Scientist: The site on this bacterial DUF370 domain-containing protein mixes hydrophobic side chains, charged residues and the edge of a strand. A binder has to cover the greasy surface without leaving polar groups unpaired.

The target is: MNKQNRQNISYSMISVGFKNMVARNRIVAVISPHSRPVRILINEAKNGNKLVDATLGKKTKSVVVMDSDHVVLSSNTVDTITQRIQDSNFDDE

The starting minibinder is: MSSRTIILYILLIIFAIRLWKSSKKNGGNGGKIRKYFARAQRNFLKNSSPAAKKLFKELSEDFKKDDKKDKKYVFIDPRTLKRALKKFLKAMQ

How do they meet?

Colleague: Binder helices 1 and 3 lie against the target helix running from R36 past E44. The binder's strand pairs with target V28 and V30, and its helix 4 reaches the target loops around N25 and D67. All structures and outcomes here are computational predictions, assessed at the interface rather than measured.

Scientist: What does R4S+L8S+L11D+D77E do to the binder?

Colleague: The calculation strongly disfavors it. Originally, helix 1 residues R4, L8 and L11 cover target E44, L41, D69 and P37, while strand residue D77 forms a salt bridge with target R24. The mutant has no reliable placement, plausibly because polar groups replace leucines on a hydrophobic patch. The start remains the working design.

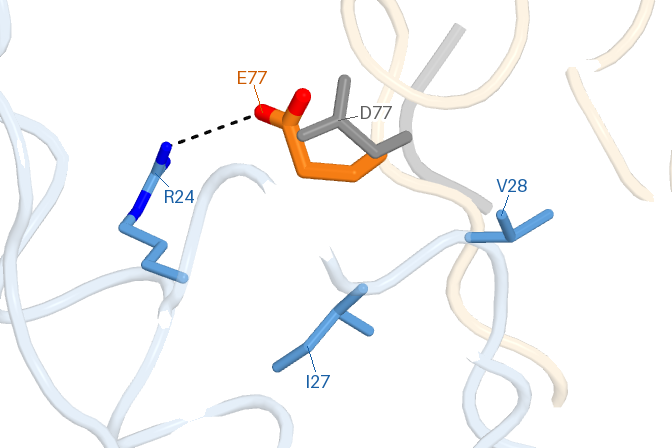
Binder D77E near target R24, I27 and V28, with the old side chain gray, the new one orange and target residues blue. Here and below, any dashes link polar atoms that lie close in one sampled model; the description keeps to bonds found in a majority of the models.

Scientist: And P50K+S60R+Y73I+F75K?

Colleague: It is expected to be a much weaker binder. P50 and S60 in helix 3 have no lasting contacts, but loop residue Y73 rests on target V78, and strand residue F75 on target V30, T82 and I85. Lysine probably suits that surface poorly, though the mutant's position is uncertain.

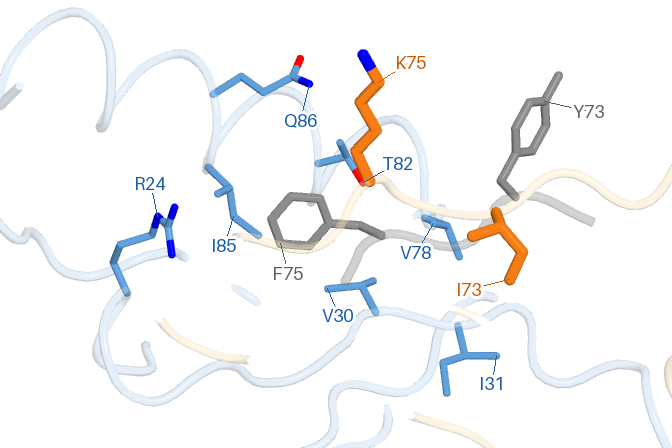
F75K and Y73I overlaid on the earlier pose, near target V30, V78, T82 and I85.

Scientist: What about L11E+T80Y?

Colleague: That pair is computed to be highly unfavorable. T80 in helix 4 hydrogen-bonds to the backbone of target N25 and I27. No dependable complex emerges for the mutant. Tyrosine may crowd that loop, while glutamate would bring charge against target P37 and L41.

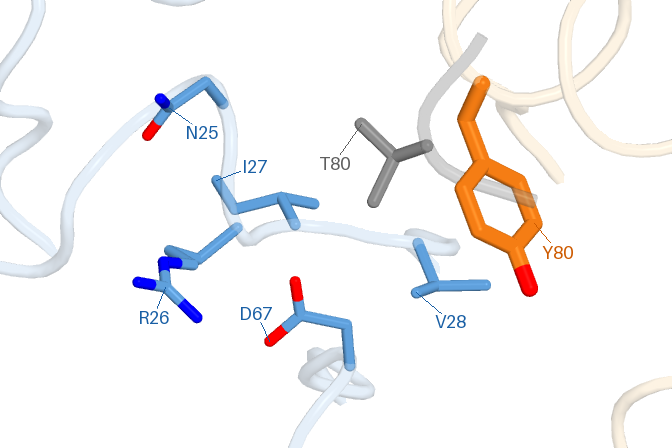
T80Y beside target N25, R26, I27, V28 and D67.

Scientist: How does L12M+D66W+D77W+L81F fare?

Colleague: It is heavily disfavored by the calculation. Beforehand, L12 only grazes target V28, D66 meets target S35, D77 pairs with target R24, and L81 in helix 4 sits on V28. Three new aromatic side chains may be too bulky, but the model cannot settle on an arrangement.

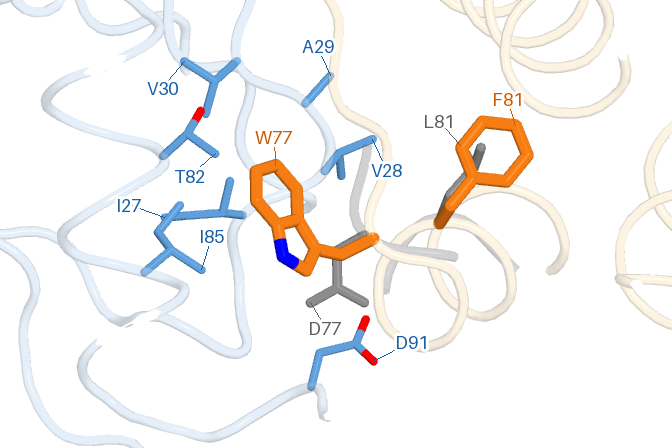
D77W and L81F near target I27, V28, A29 and V30.

Scientist: And L59E+F75Q+L81M+R83Y?

Colleague: Far weaker binding is expected, with no trustworthy pose. L59 in helix 3 normally covers target P37, and R83 in helix 4 bonds to target D67 and the N25 backbone. Losing that leucine, that positive charge and the F75 ring could each contribute.

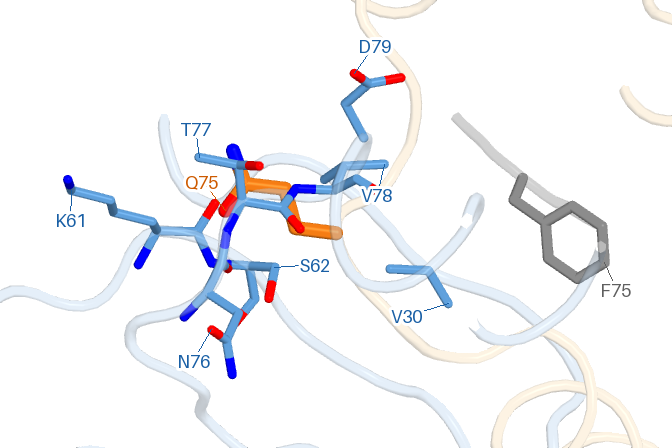
F75Q overlaid on the earlier pose, with target V30, T77, V78 and D79.

Scientist: What does L8F do?

Colleague: It is favored by the calculation and becomes the working design. Leucine touches target L41 and D69, whereas phenylalanine keeps D69 and trades L41 for V65. The broader ring seems to fit this hydrophobic surface better, even though binder L11 lets go of target P37.

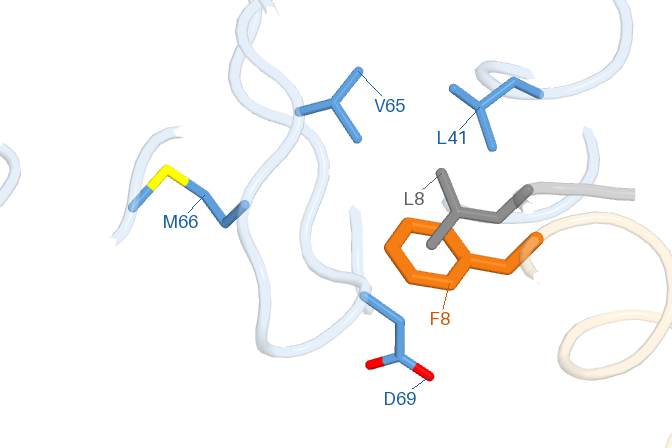
L8F among target L41, V65, M66 and D69.

Scientist: What does L81M do?

Colleague: This mutant is expected to be a weaker binder. Both side chains lie on target V28, so the contacts don't explain the difference. Branched leucine may fit more snugly than flexible methionine.

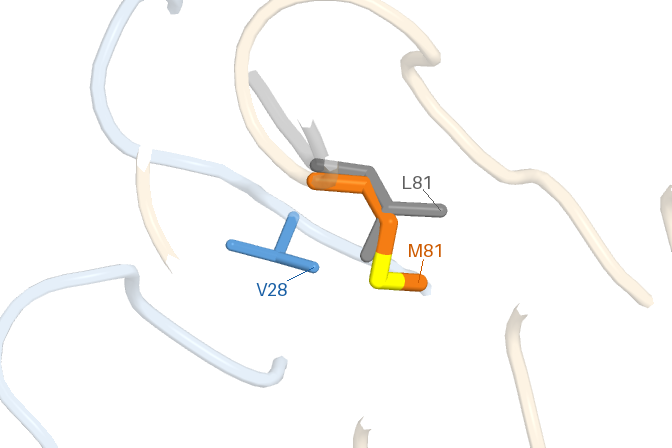
L81M beside target V28.

Scientist: How about I7R+Y73I+F75Q+L81V?

Colleague: The combination is computed to be unfavorable. Position 7 gains a salt bridge with target E44 but leaves I40. Position 73 exchanges its current backbone bond to target S32 for contact with I31, and V81 still touches target V28. Q75 holds none of phenylalanine's contacts, and the binder's backbone bonds to target V30 and V28 both disappear, suggesting a loosened strand.

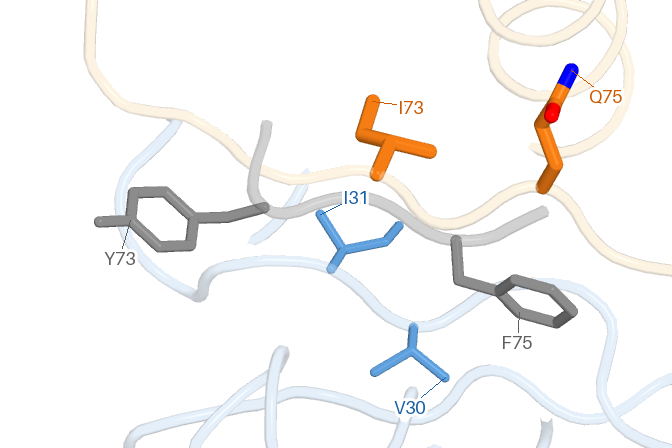
F75Q and Y73I near target V30 and I31, with the old binder overlaid on the new pose.

Scientist: And L81Y+R83E?

Colleague: The calculation disfavors it by a wide margin and cannot place it reliably. Glutamate would face target D67 with a like charge where arginine offers an opposite one, and tyrosine may be too large for leucine's place on target V28.

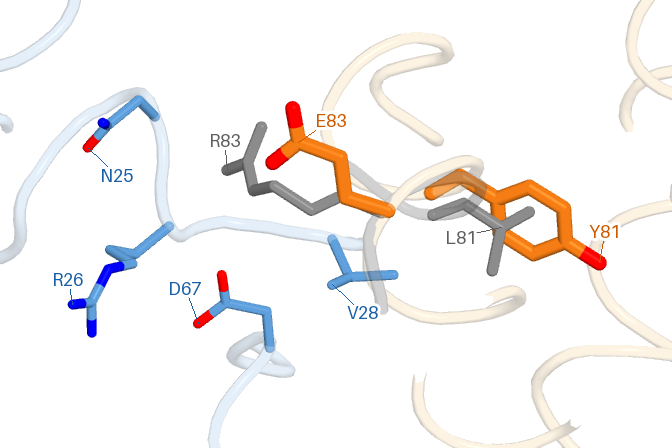
R83E and L81Y near target N25, R26, V28 and D67.

Scientist: What about L81M+R83F?

Colleague: It is expected to bind much more weakly, and its pose is unresolved. L81M alone carries a smaller penalty, which implicates R83F. Phenylalanine can supply neither the salt bridge to target D67 nor the hydrogen bond to target N25.

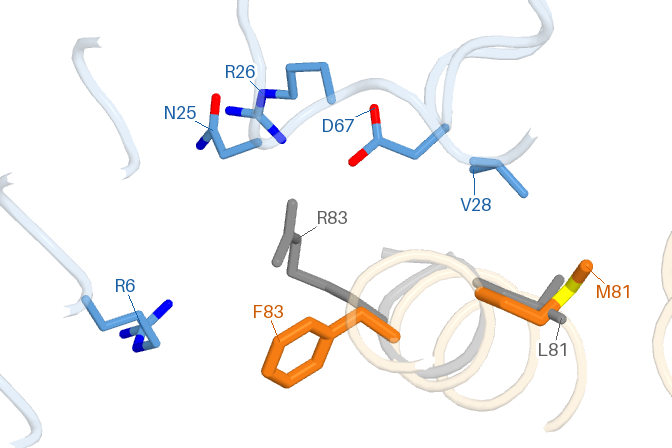
R83F and L81M near target N25, V28 and D67.

Scientist: What comes of I76V+K87L?

Colleague: It is disfavored by the calculation. Strand position 76 only brushes target V28 and A29 either way, and position 87 in helix 4 loses a faint contact with target D67. Such small contact changes leave the cause unclear.

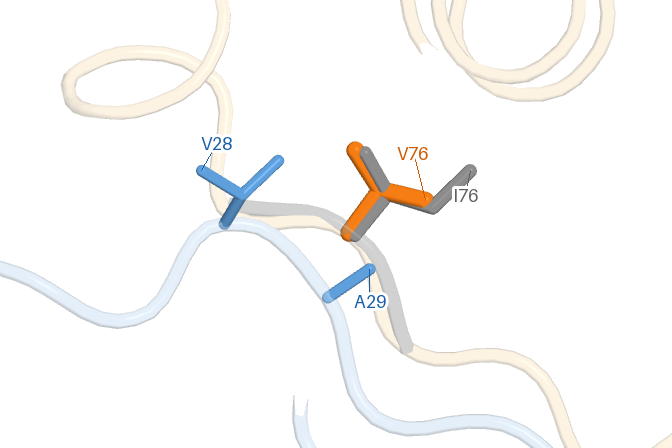
I76V beside target V28 and A29.

Scientist: And D62E+D66A?

Colleague: This mutant is expected to be a stronger binder, so both helix 3 mutations join L8F in the working design. Position 62 stays on target P37, while position 66 loses steady contact with target S35. Elsewhere, binder S3 gains a hydrogen bond to target E44, and binder R4 meets target K50 despite their like charges. A small repositioning may help, but neither mutation can be credited alone.

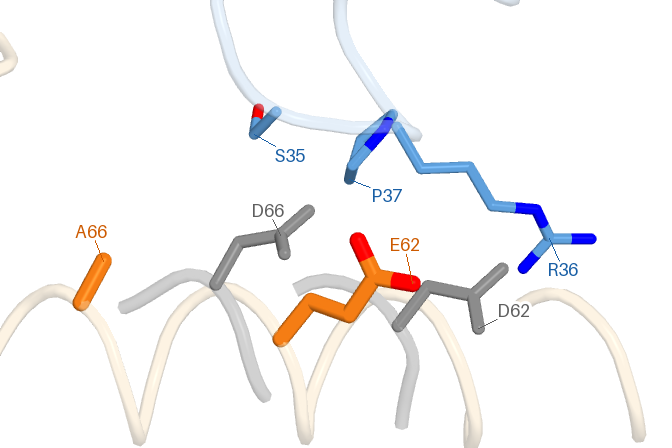
D62E and D66A near target S35, R36 and P37.

Scientist: How does R4L+T80S fare?

Colleague: It is computed to be very unfavorable. Leucine still touches target D69 but forfeits arginine's salt bridge to it and the contacts with E44 and K50. Binder S3 also loses its hydrogen bond. Serine retains threonine's bonds to the target backbone, yet without the methyl group it packs only against V28, leaving R26, I27 and D67. Either mutation could be responsible.

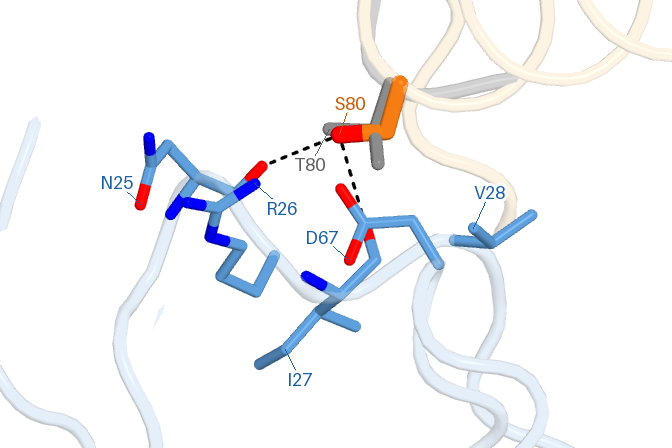
T80S beside target N25, R26, I27, V28 and D67.

Scientist: What about F15I+G30A+V74L+F75K?

Colleague: A far weaker binder is expected, with no clear docking position. In the working design, F15 in helix 1 covers target A29 and I31, strand residue V74 also meets I31, and loop residue G30 has no steady partner. Removing the rings at 15 and 75 probably strips away hydrophobic cover.

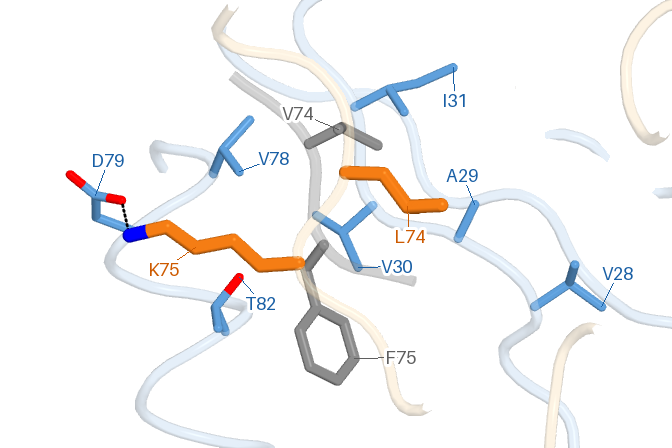
F75K and V74L near target V30, I31, V78 and T82.

Scientist: And E62Q+F63W+D77S+L81I?

Colleague: The calculation sharply disfavors it. E62 and F63 normally lean on target P37, while D77 and L81 engage target V28 by backbone bonding and packing respectively. Changing shapes in both regions may spoil the fit, but the mutant's geometry is too uncertain to tell.

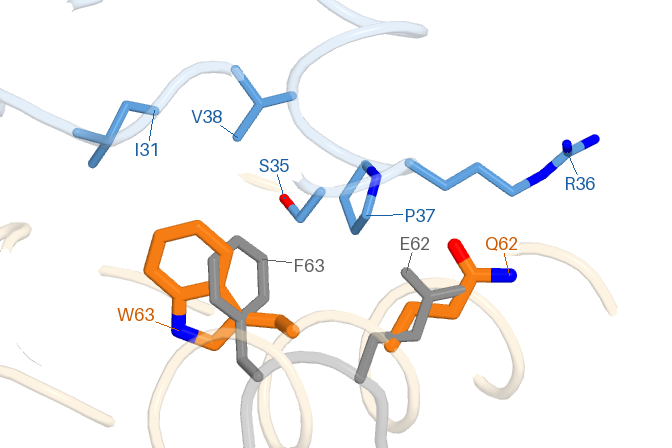
F63W and E62Q near target S35, R36, P37 and V38.

Scientist: What does L11M+I17D+E58K+V74L do?

Colleague: It is computed to be favorable, and all four mutations enter the working design. M11 keeps target L41 and also reaches P37, L74 stays on target I31, and position 17 remains without a steady contact. Binder F15, Y73 and F88 pick up target V65, V78 and D69 respectively. That packing may outweigh the costs: K58 turns a salt bridge with target R36 into a like-charge pairing, and binder S3, R4 and F63 lose contacts.

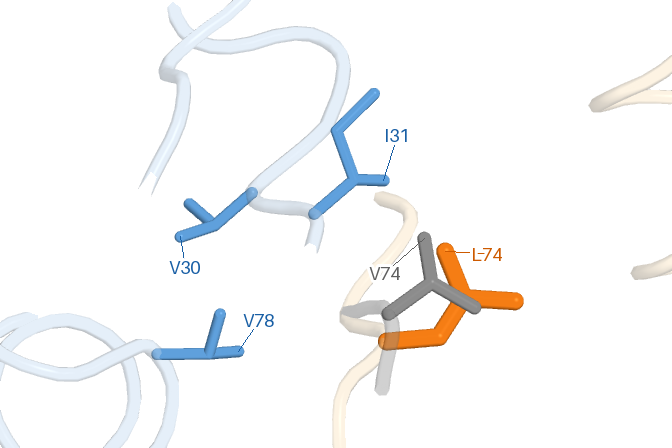
V74L near target V30, I31 and V78.

Scientist: How about R4I+F63L?

Colleague: Weaker binding is expected. I4 lies on target E44 and A45, and L63 meets target P37 more firmly than phenylalanine does, but arginine's salt bridge with target D69 is gone. R4L removes it too, which suggests that this charge pair matters.

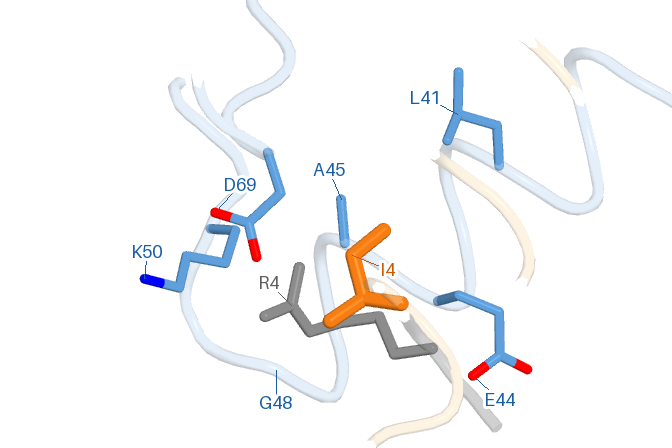
R4I near target E44, A45, K50 and D69.

Scientist: Which design comes out best overall?

Colleague: The one carrying L8F+L11M+I17D+E58K+D62E+D66A+V74L. It is expected to be a much stronger binder than the start, and its interface is predicted with confidence.

Its sequence is: MSSRTIIFYIMLIIFADRLWKSSKKNGGNGGKIRKYFARAQRNFLKNSSPAAKKLFKKLSEEFKKADKKDKKYLFIDPRTLKRALKKFLKAMQ

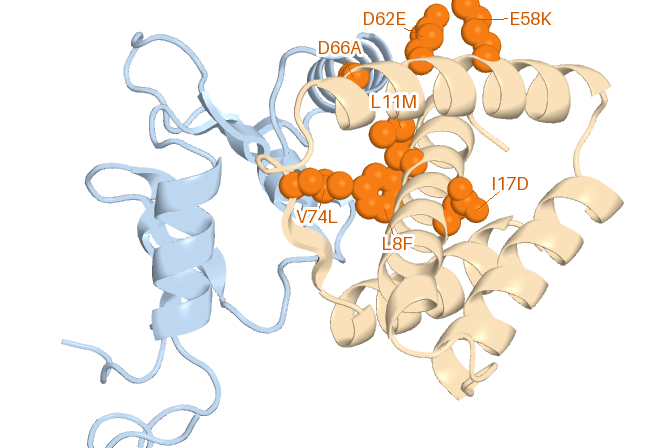
The whole final complex, with the target pale blue, the binder pale orange and side chains that differ from the start as orange spheres.

Scientist: So what does this target want from a binder?

Colleague: The predictions favor a paired strand flanked by hydrophobic packing. Binder F75 and D77 make backbone bonds to target V30 and V28, with the F75 ring covering V30, T82 and I85, and binder L74 resting on I31. On helix 1, nonpolar I7, F8, M11 and F15 spread over target I40, V65, L41, P37 and I31, with phenylalanine preferred to leucine at 8. Helix 3 adds L59 and E62 against target P37.

On helix 4, they favor threonine at 80, which both hydrogen-bonds and packs at the target loop, and leucine over methionine at 81. Arginines at binder positions 4 and 83 complement target D69 and D67.

They disfavor mutants that put acids at 11, polar residues at 75 or aromatics at 80 or 81, or that remove either arginine. Those warnings come from combined mutations, so they are less certain position by position than the preferences for F8 and for L81 over methionine.